User: The target is a TfoX N-terminal domain-containing protein from Maricaulaceae.

Target sequence: MAYDPDLVDRMEAALVALGQRPERRRMFGGIALMIGGNMSFGTSRDELHVRVGPDQYVAALAKPGAREMDLTGRVMTGWVTVDGPSDLDDEALSAWAKMTTDFVTTLPVK

Starting nanobody, numbered sequentially along the chain: QVQLVESGGGLVQPGRSLRLSCAASGYIYSDSPRAWYRQAPGKQRELVASIILEDEINYADSVKGRFTISRDNGKNTVYLQMNSLKPEDTAVYYCNVNLKEYWGQGTQVTVSS

A model of the two together, with the target as the first chain:
Amino acid sequence: MAYDPDLVDRMEAALVALGQRPERRRMFGGIALMIGGNMSFGTSRDELHVRVGPDQYVAALAKPGAREMDLTGRVMTGWVTVDGPSDLDDEALSAWAKMTTDFVTTLPVK
Amino acid sequence: QVQLVESGGGLVQPGRSLRLSCAASGYIYSDSPRAWYRQAPGKQRELVASIILEDEINYADSVKGRFTISRDNGKNTVYLQMNSLKPEDTAVYYCNVNLKEYWGQGTQVTVSS
Repeated sequence: MAYDPDLVDRMEAALVALGQRPERRRMFGGIALMIGGNMSFGTSRDELHVRVGPDQYVAALAKPGAREMDLTGRVMTGWVTVDGPSDLDDEALSAWAKMTTDFVTTLPVK
Repeated sequence: QVQLVESGGGLVQPGRSLRLSCAASGYIYSDSPRAWYRQAPGKQRELVASIILEDEINYADSVKGRFTISRDNGKNTVYLQMNSLKPEDTAVYYCNVNLKEYWGQGTQVTVSS
């Protein structure tokens, strides 16, 4: 499969628990979750791609398992990639969900 | 049910210009990420230019200053203006939407004397 559907369900649940109403959208060859029309985080194959924004970027890169996102062929500042996201426990996944929610909710609703 | 239609490719002499267009139809939001990639014979497909976020524009080093990506959200169309074309720009150019999710069929650009 291009992505793990159970992981997408867990990601969606994490955002709902934070009071968000995410919408699924095909992206990265997988699924991204949109908050107010803005990308938050998504998964493709065995990777999680998390939009954290410029202010949180250095802190996000320092978290266990995070690395630069270079999906396009260039490093995407303000995004991190986490390998093996299906192995994250719910606490770790919720922490990523909070981080992306904190940034994305500052953006204009589309 | 997403369709991307490229146009504007062709054969040109070095130093000339071309403008590529990619019209999108189907369920694609006007603010979705857009990109142009290219693939020369025997090479990997490489990023040429992208608009990923609100006006976050990136270019491959080899095309900076010569190529310009732009978009018309009203027409759901992305453009690549290619100036000062060189033989090394010869490739099939692909329109891309949603960070490698959707691809056009490609349009050939050939730069030759």

Model: Every structure and outcome here comes from a computational prediction, with no laboratory measurement behind it.

User: Up, down or flat: how does E101R in the binder affect predicted binding?

Model: Down, by a lot. Glu101, in CDR3, forms a salt bridge with the target's Arg26, rests against that residue and Met27, and hydrogen-bonds to the backbone of Gly29. With Arg101, the model finds no reliable placement for the binder. A positive charge facing Arg26 probably turns attraction into repulsion. The starting design remains the incumbent.

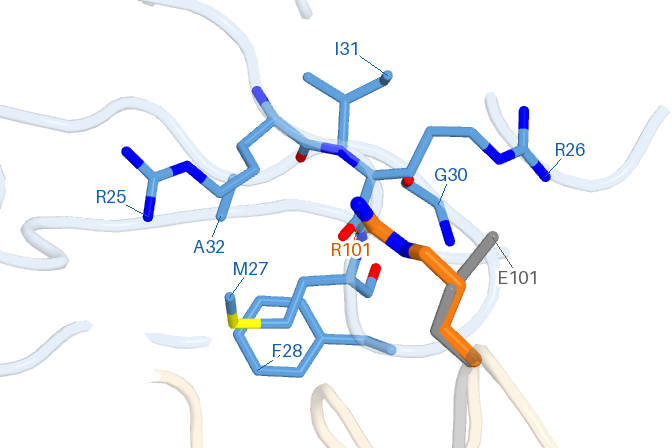
E101R laid onto the earlier pose near target Arg26, Met27 and Phe28, with the old side chain gray, the new one orange and target residues blue. Only one of the repeated predictions is pictured each time, with dashes for its possible hydrogen bonds; the text follows the consensus of the predictions, so the two can differ.

User: What does N58W do to the modelled strength of the complex?

Model: Strengthens it greatly. In CDR2, Asn58 only grazes the target's Arg74, whereas Trp58 lies against it, and a broad aromatic ring is a good partner for arginine's flat, charged end. The binder's Glu54 and Glu56 also gain salt bridges to target Arg51 and Arg74, respectively, while its Tyr59 and Asp61 lose their bonds to Arg74. The benefit may therefore extend beyond the ring itself. This design becomes the incumbent.

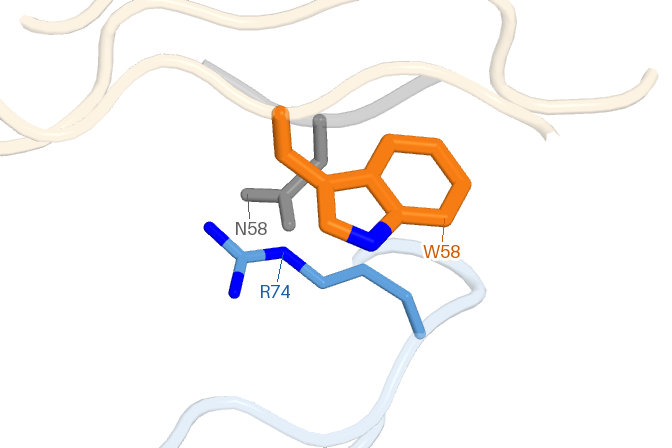
N58W beside the target's Arg74.

User: Which direction does predicted binding move with Y102D?

Model: Sharply downward. Tyr102, in CDR3, hardly reaches the target's Arg26, yet with aspartate there the complex has no dependable predicted arrangement. So faint a contact does not explain the loss. The incumbent keeps Tyr102.

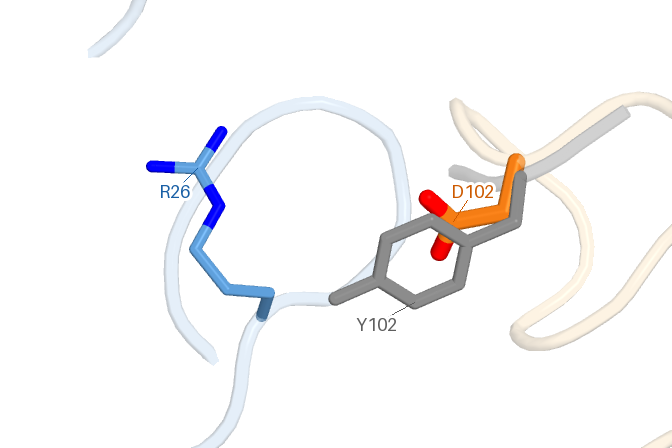
Y102D laid onto the earlier pose, beside target Arg26.

User: Up, down or flat: how do L53Y, L99F and K100R together affect computed binding?

Model: Up. In CDR2, Leu53 sits against target Arg51 and Trp79; Tyr53 keeps Arg51, adds Met39 and hydrogen-bonds to Trp79. In CDR3, Phe99 retains leucine's contacts with target Met27, Phe28, Met39 and Thr72, adding Met76 and a backbone hydrogen bond with Phe28. Arg100 still touches target Leu71 but loses lysine's bond to that backbone and its contact with Thr72.

The rings plausibly fill this methionine-rich surface better, though no edit can take sole credit. All three pass into the new incumbent.

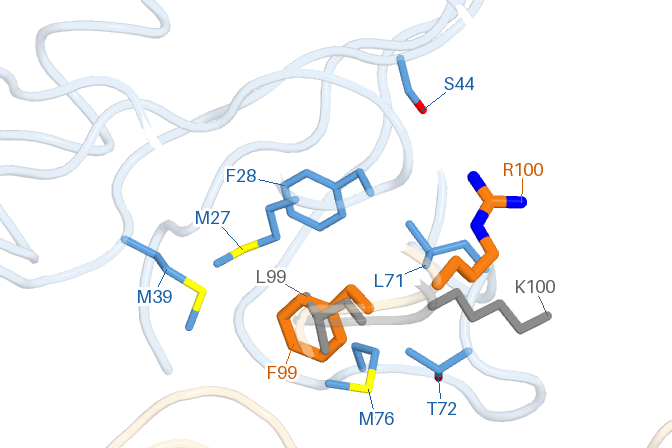
L99F and K100R among target Met27, Phe28, Met39, Leu71, Thr72 and Met76.

User: What do Y53L, N98D and F99G do to the predicted strength of the complex?

Model: They weaken it severely. Gly99 gives up the ring's broad packing and only brushes target Phe28 and Leu71. Leu53 keeps target Met39 but loses Arg51 and Trp79. In CDR3, Asp98 bonds to the target backbone at Phe28 and Gly29, where Asn98 bonds at Arg26 and Phe28. The whole binder also shifts. Lost packing is a likely contributor, but the three effects cannot be separated. The incumbent stands.

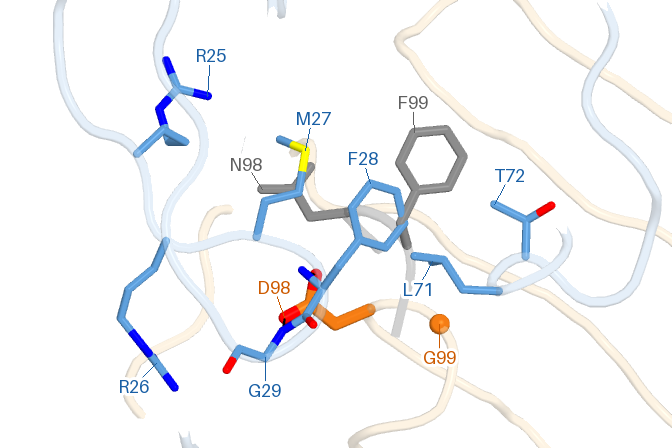
F99G and N98D near target Arg26, Met27, Phe28, Gly29 and Leu71.

User: Which way is binding expected to move with Y102G?

Model: Far downward. Tyr102's marginal contact with target Arg26 gives way to no consistent contact at all. Elsewhere, binder Asp31 switches from target Lys110 to Arg25, and binder Tyr37 stops packing against target Thr72. Since both glycine and aspartate fare badly, the tyrosine may support the shape of CDR3. It stays.

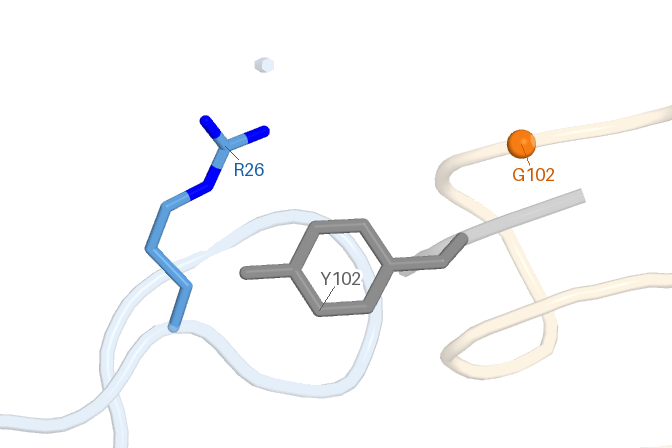
Y102G beside the target's Arg26.

User: Is predicted binding up, down or flat with N98G?

Model: Down, steeply. Asn98 lies against target Met27, bonding through its side chain to the backbone of Arg26 and through its own backbone to Phe28. With glycine, no trustworthy binding geometry emerges. Removing the amide and adding flexibility probably undoes this pairing with the target's main chain. The edit is dropped.

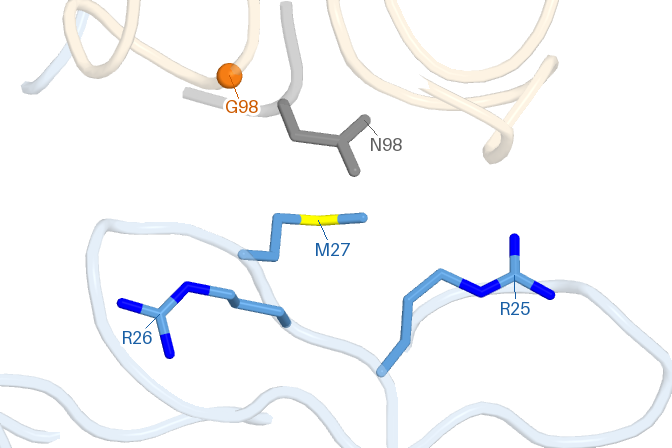
N98G next to target Arg25, Arg26 and Met27.

User: What does Y102D do to modelled strength now that the incumbent carries Tyr53, Phe99 and Arg100?

Model: Weakens it greatly, as before. Tyr102 still only skims target Arg26, and Asp102 again leaves the binder's placement uncertain. The improved interface does not compensate, which fits a structural role for the tyrosine without proving one. The incumbent is unchanged.

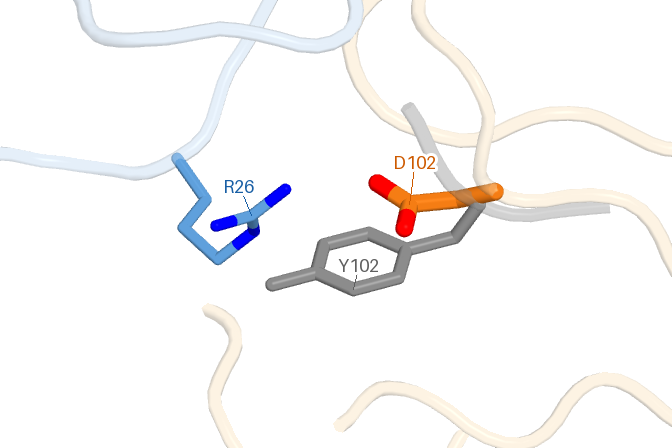
Y102D overlaid on the earlier design's pose, with target Arg26.

User: Which direction does computed binding take with Y53N?

Model: Downward. Tyr53 nestles against target Met39 and Arg51 and hydrogen-bonds to Trp79, while Asn53 scarcely reaches Arg51. Asparagine can form hydrogen bonds too, but seems too short to span this patch. Tyr53 is retained.

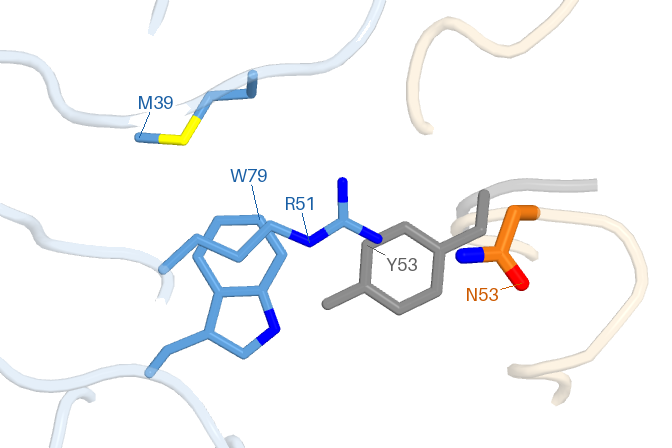
Y53N with target Met39, Arg51 and Trp79.

User: Up, down or flat: what is the binding prediction for S50D?

Model: Up. Ser50, in CDR2, makes only glancing contact with target Arg74. Asp50 forms a salt bridge with it, joining the binder's Glu56 and Trp58 around that arginine, and the added charge pairing is the likely benefit. Further away, binder Tyr27 and Tyr29 gain hydrogen bonds to target Arg25 and Glu23, respectively, while Glu101 loses one to the backbone of target Met27. This design is the new incumbent.

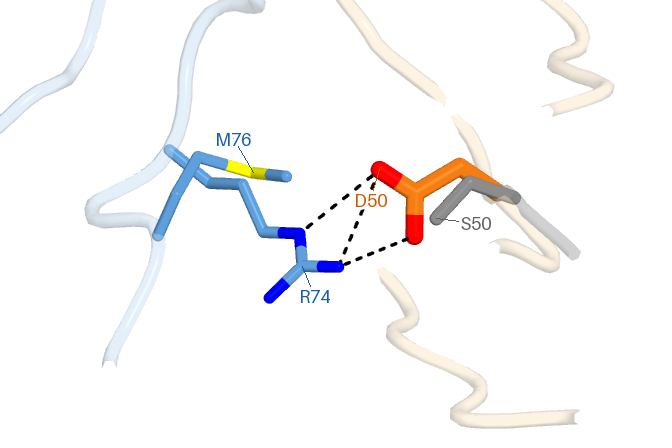
S50D near target Arg74 and Met76.

User: What does N98D alone do to the expected strength of the complex?

Model: Weakens it. Asp98 still touches target Met27 and bonds to the backbone of Phe28, but the bond to Arg26's backbone disappears. Binder Tyr27 and Tyr29 also lose their newly gained hydrogen bonds. Asparagine's side chain can donate a hydrogen bond, which neither aspartate nor glycine can replace, and that may explain both results. The incumbent keeps Asn98.

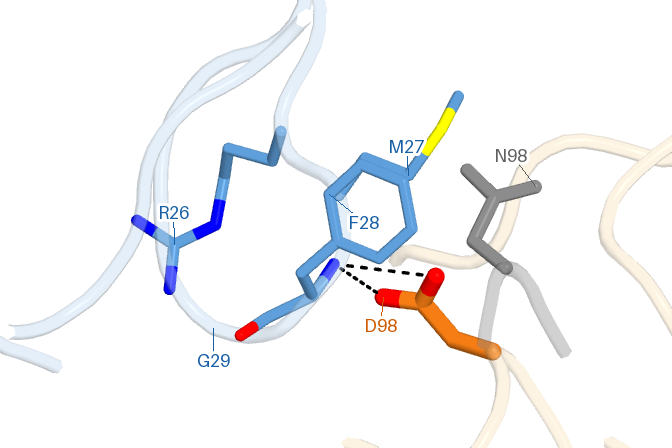
N98D alongside target Arg26, Met27, Phe28 and Gly29.

User: Which direction does predicted binding move with D31E, D50R and I52L?

Model: Strongly downward. In the incumbent, Asp31 in CDR1 pairs with target Lys110, Asp50 pairs with target Arg74, and Ile52 in CDR2 leans on target Met76. The edited binder cannot be placed with confidence. Reversing the charge beside Arg74 is the obvious suspect, although the two milder edits may contribute. None is kept.

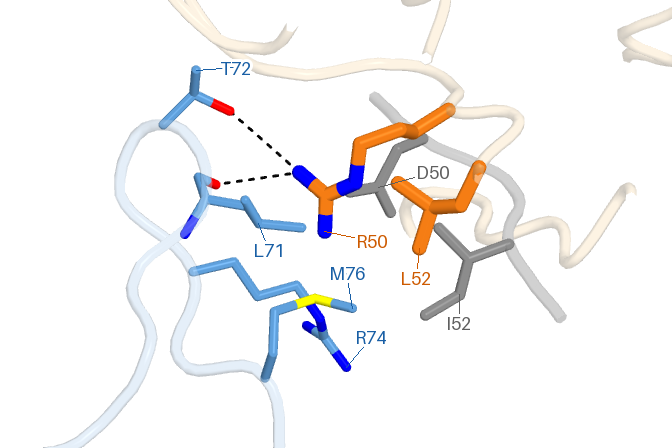
D50R and I52L near target Leu71, Thr72, Arg74 and Met76.

User: Is modelled binding up, down or flat with Y29E, E56Y and R100F?

Model: Down, heavily. Tyr29, in CDR1, hydrogen-bonds to target Glu23 and Arg25 and lies against Arg25, Met34 and Gly37. Glu56 pairs with target Arg74, and Arg100 touches target Leu71. This design yields no convincing complex, so its new contacts are unknown. Glu29 might repel Glu23, and Tyr56 cannot form a salt bridge, but the blame cannot be divided. The incumbent holds.

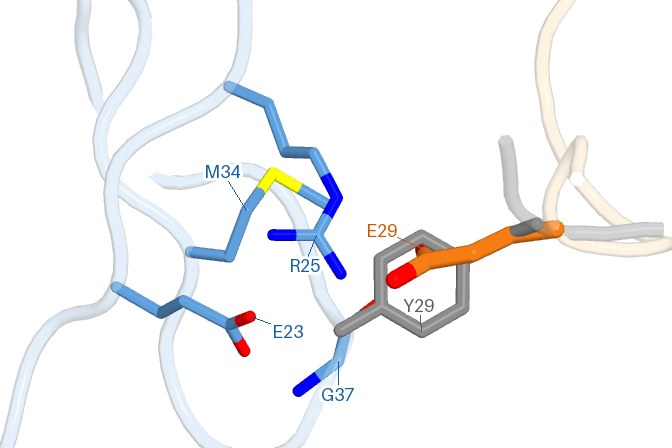
Y29E laid onto the earlier pose, among target Glu23, Arg25, Met34 and Gly37.

User: What does E56L do to the computed strength of the complex?

Model: Weakens it substantially. Glu56's salt bridge to target Arg74 is gone, and Leu56 offers only a faint touch on target Arg51. Binder Tyr29 also loses contact with target Gly37. The negative charge appears to matter here even with Asp50 present, so Glu56 stays.

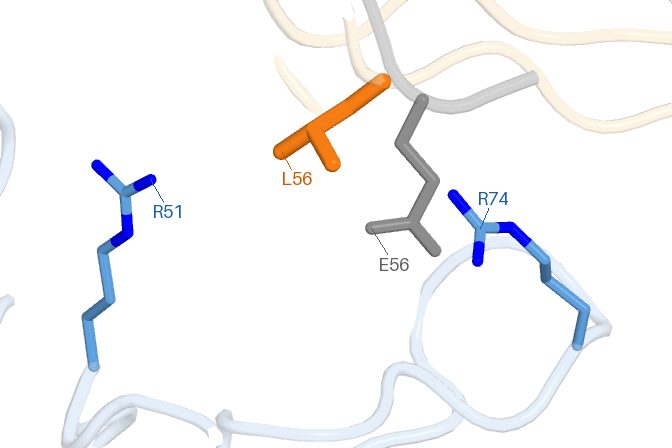
E56L with target Arg51 and Arg74.

User: Which way does predicted binding move with D31N?

Model: Nowhere; it stays about flat. Asn31 still rests against target Lys110 but lacks aspartate's salt bridge. That pairing apparently adds little, perhaps because water competes for both charges. With no clear gain, the incumbent keeps Asp31.

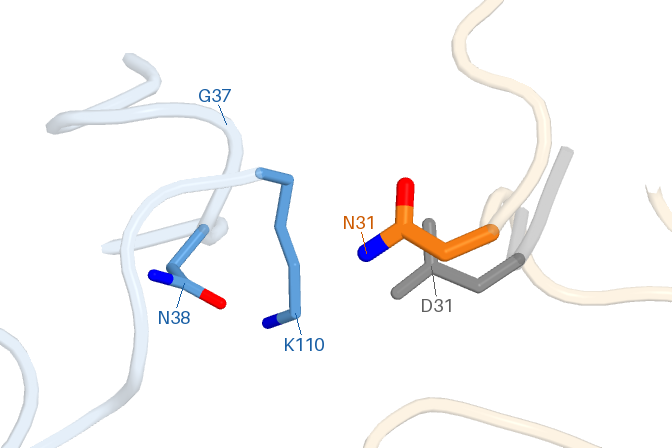
D31N near target Gly37, Asn38 and Lys110.

User: Up, down or flat: how does F99V affect expected binding?

Model: Down. Val99 preserves the contacts with target Met27 and Phe28, including the backbone hydrogen bond, but loses Thr72, Met76 and Trp79. Binder Tyr27 and Tyr29 also lose their bonds to target Arg25, and new bonds from binder Tyr53 and Glu101 do not make up the difference. Valine is hydrophobic but probably too small for this space. Phe99 remains.

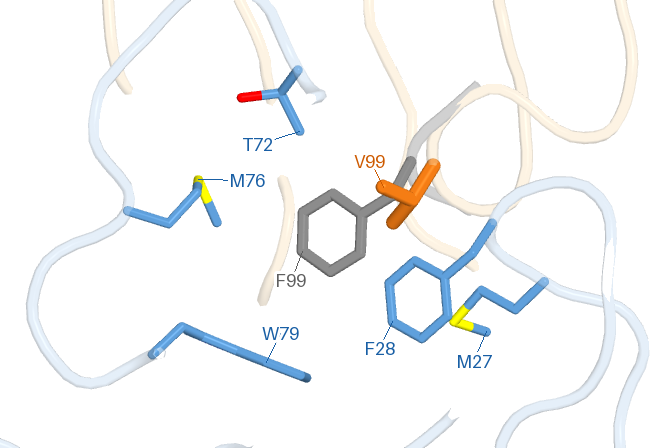
F99V among target Met27, Phe28, Thr72, Met76 and Trp79.

User: Which design is best overall?

Model: The incumbent carrying S50D, L53Y, N58W, L99F and K100R. It is predicted to bind far better than the starting nanobody, and its interface is modelled with confidence.

Final sequence: QVQLVESGGGLVQPGRSLRLSCAASGYIYSDSPRAWYRQAPGKQRELVADIIYEDEIWYADSVKGRFTISRDNGKNTVYLQMNSLKPEDTAVYYCNVNFREYWGQGTQVTVSS

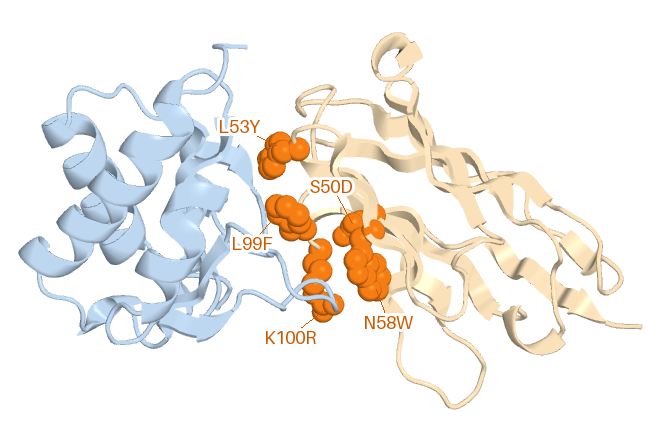
The whole final complex, with the target pale blue, the binder pale orange and side chains that differ from the start as orange spheres.

User: What does this target want from a binder?

Model: The predictions favor surrounding target Arg74 with acidic side chains at binder positions 50 and 56 and a tryptophan at 58, each supported by a single edit. They also favor large rings at binder positions 53 and 99, against the target surface formed by Met27, Phe28, Met39, Met76 and Trp79. Those rings arrive in a combined edit, but shrinking either one alone lowers predicted binding.

Along the target's Arg26 to Gly29 stretch, the preference is for a hydrogen-bond-donating amide at binder position 98 and an acid at 101. Tyr102 is favored despite its minimal contact. In CDR1, Tyr27 and Tyr29 engage target Arg25, though neither is tested alone, while the charge at 31 looks dispensable.

The predictions argue against positive charges facing target Arg26 and probably Arg74, against losing the acid at binder position 56, against small side chains at 53 and 99, and against glycine or aspartate at 98 and 102.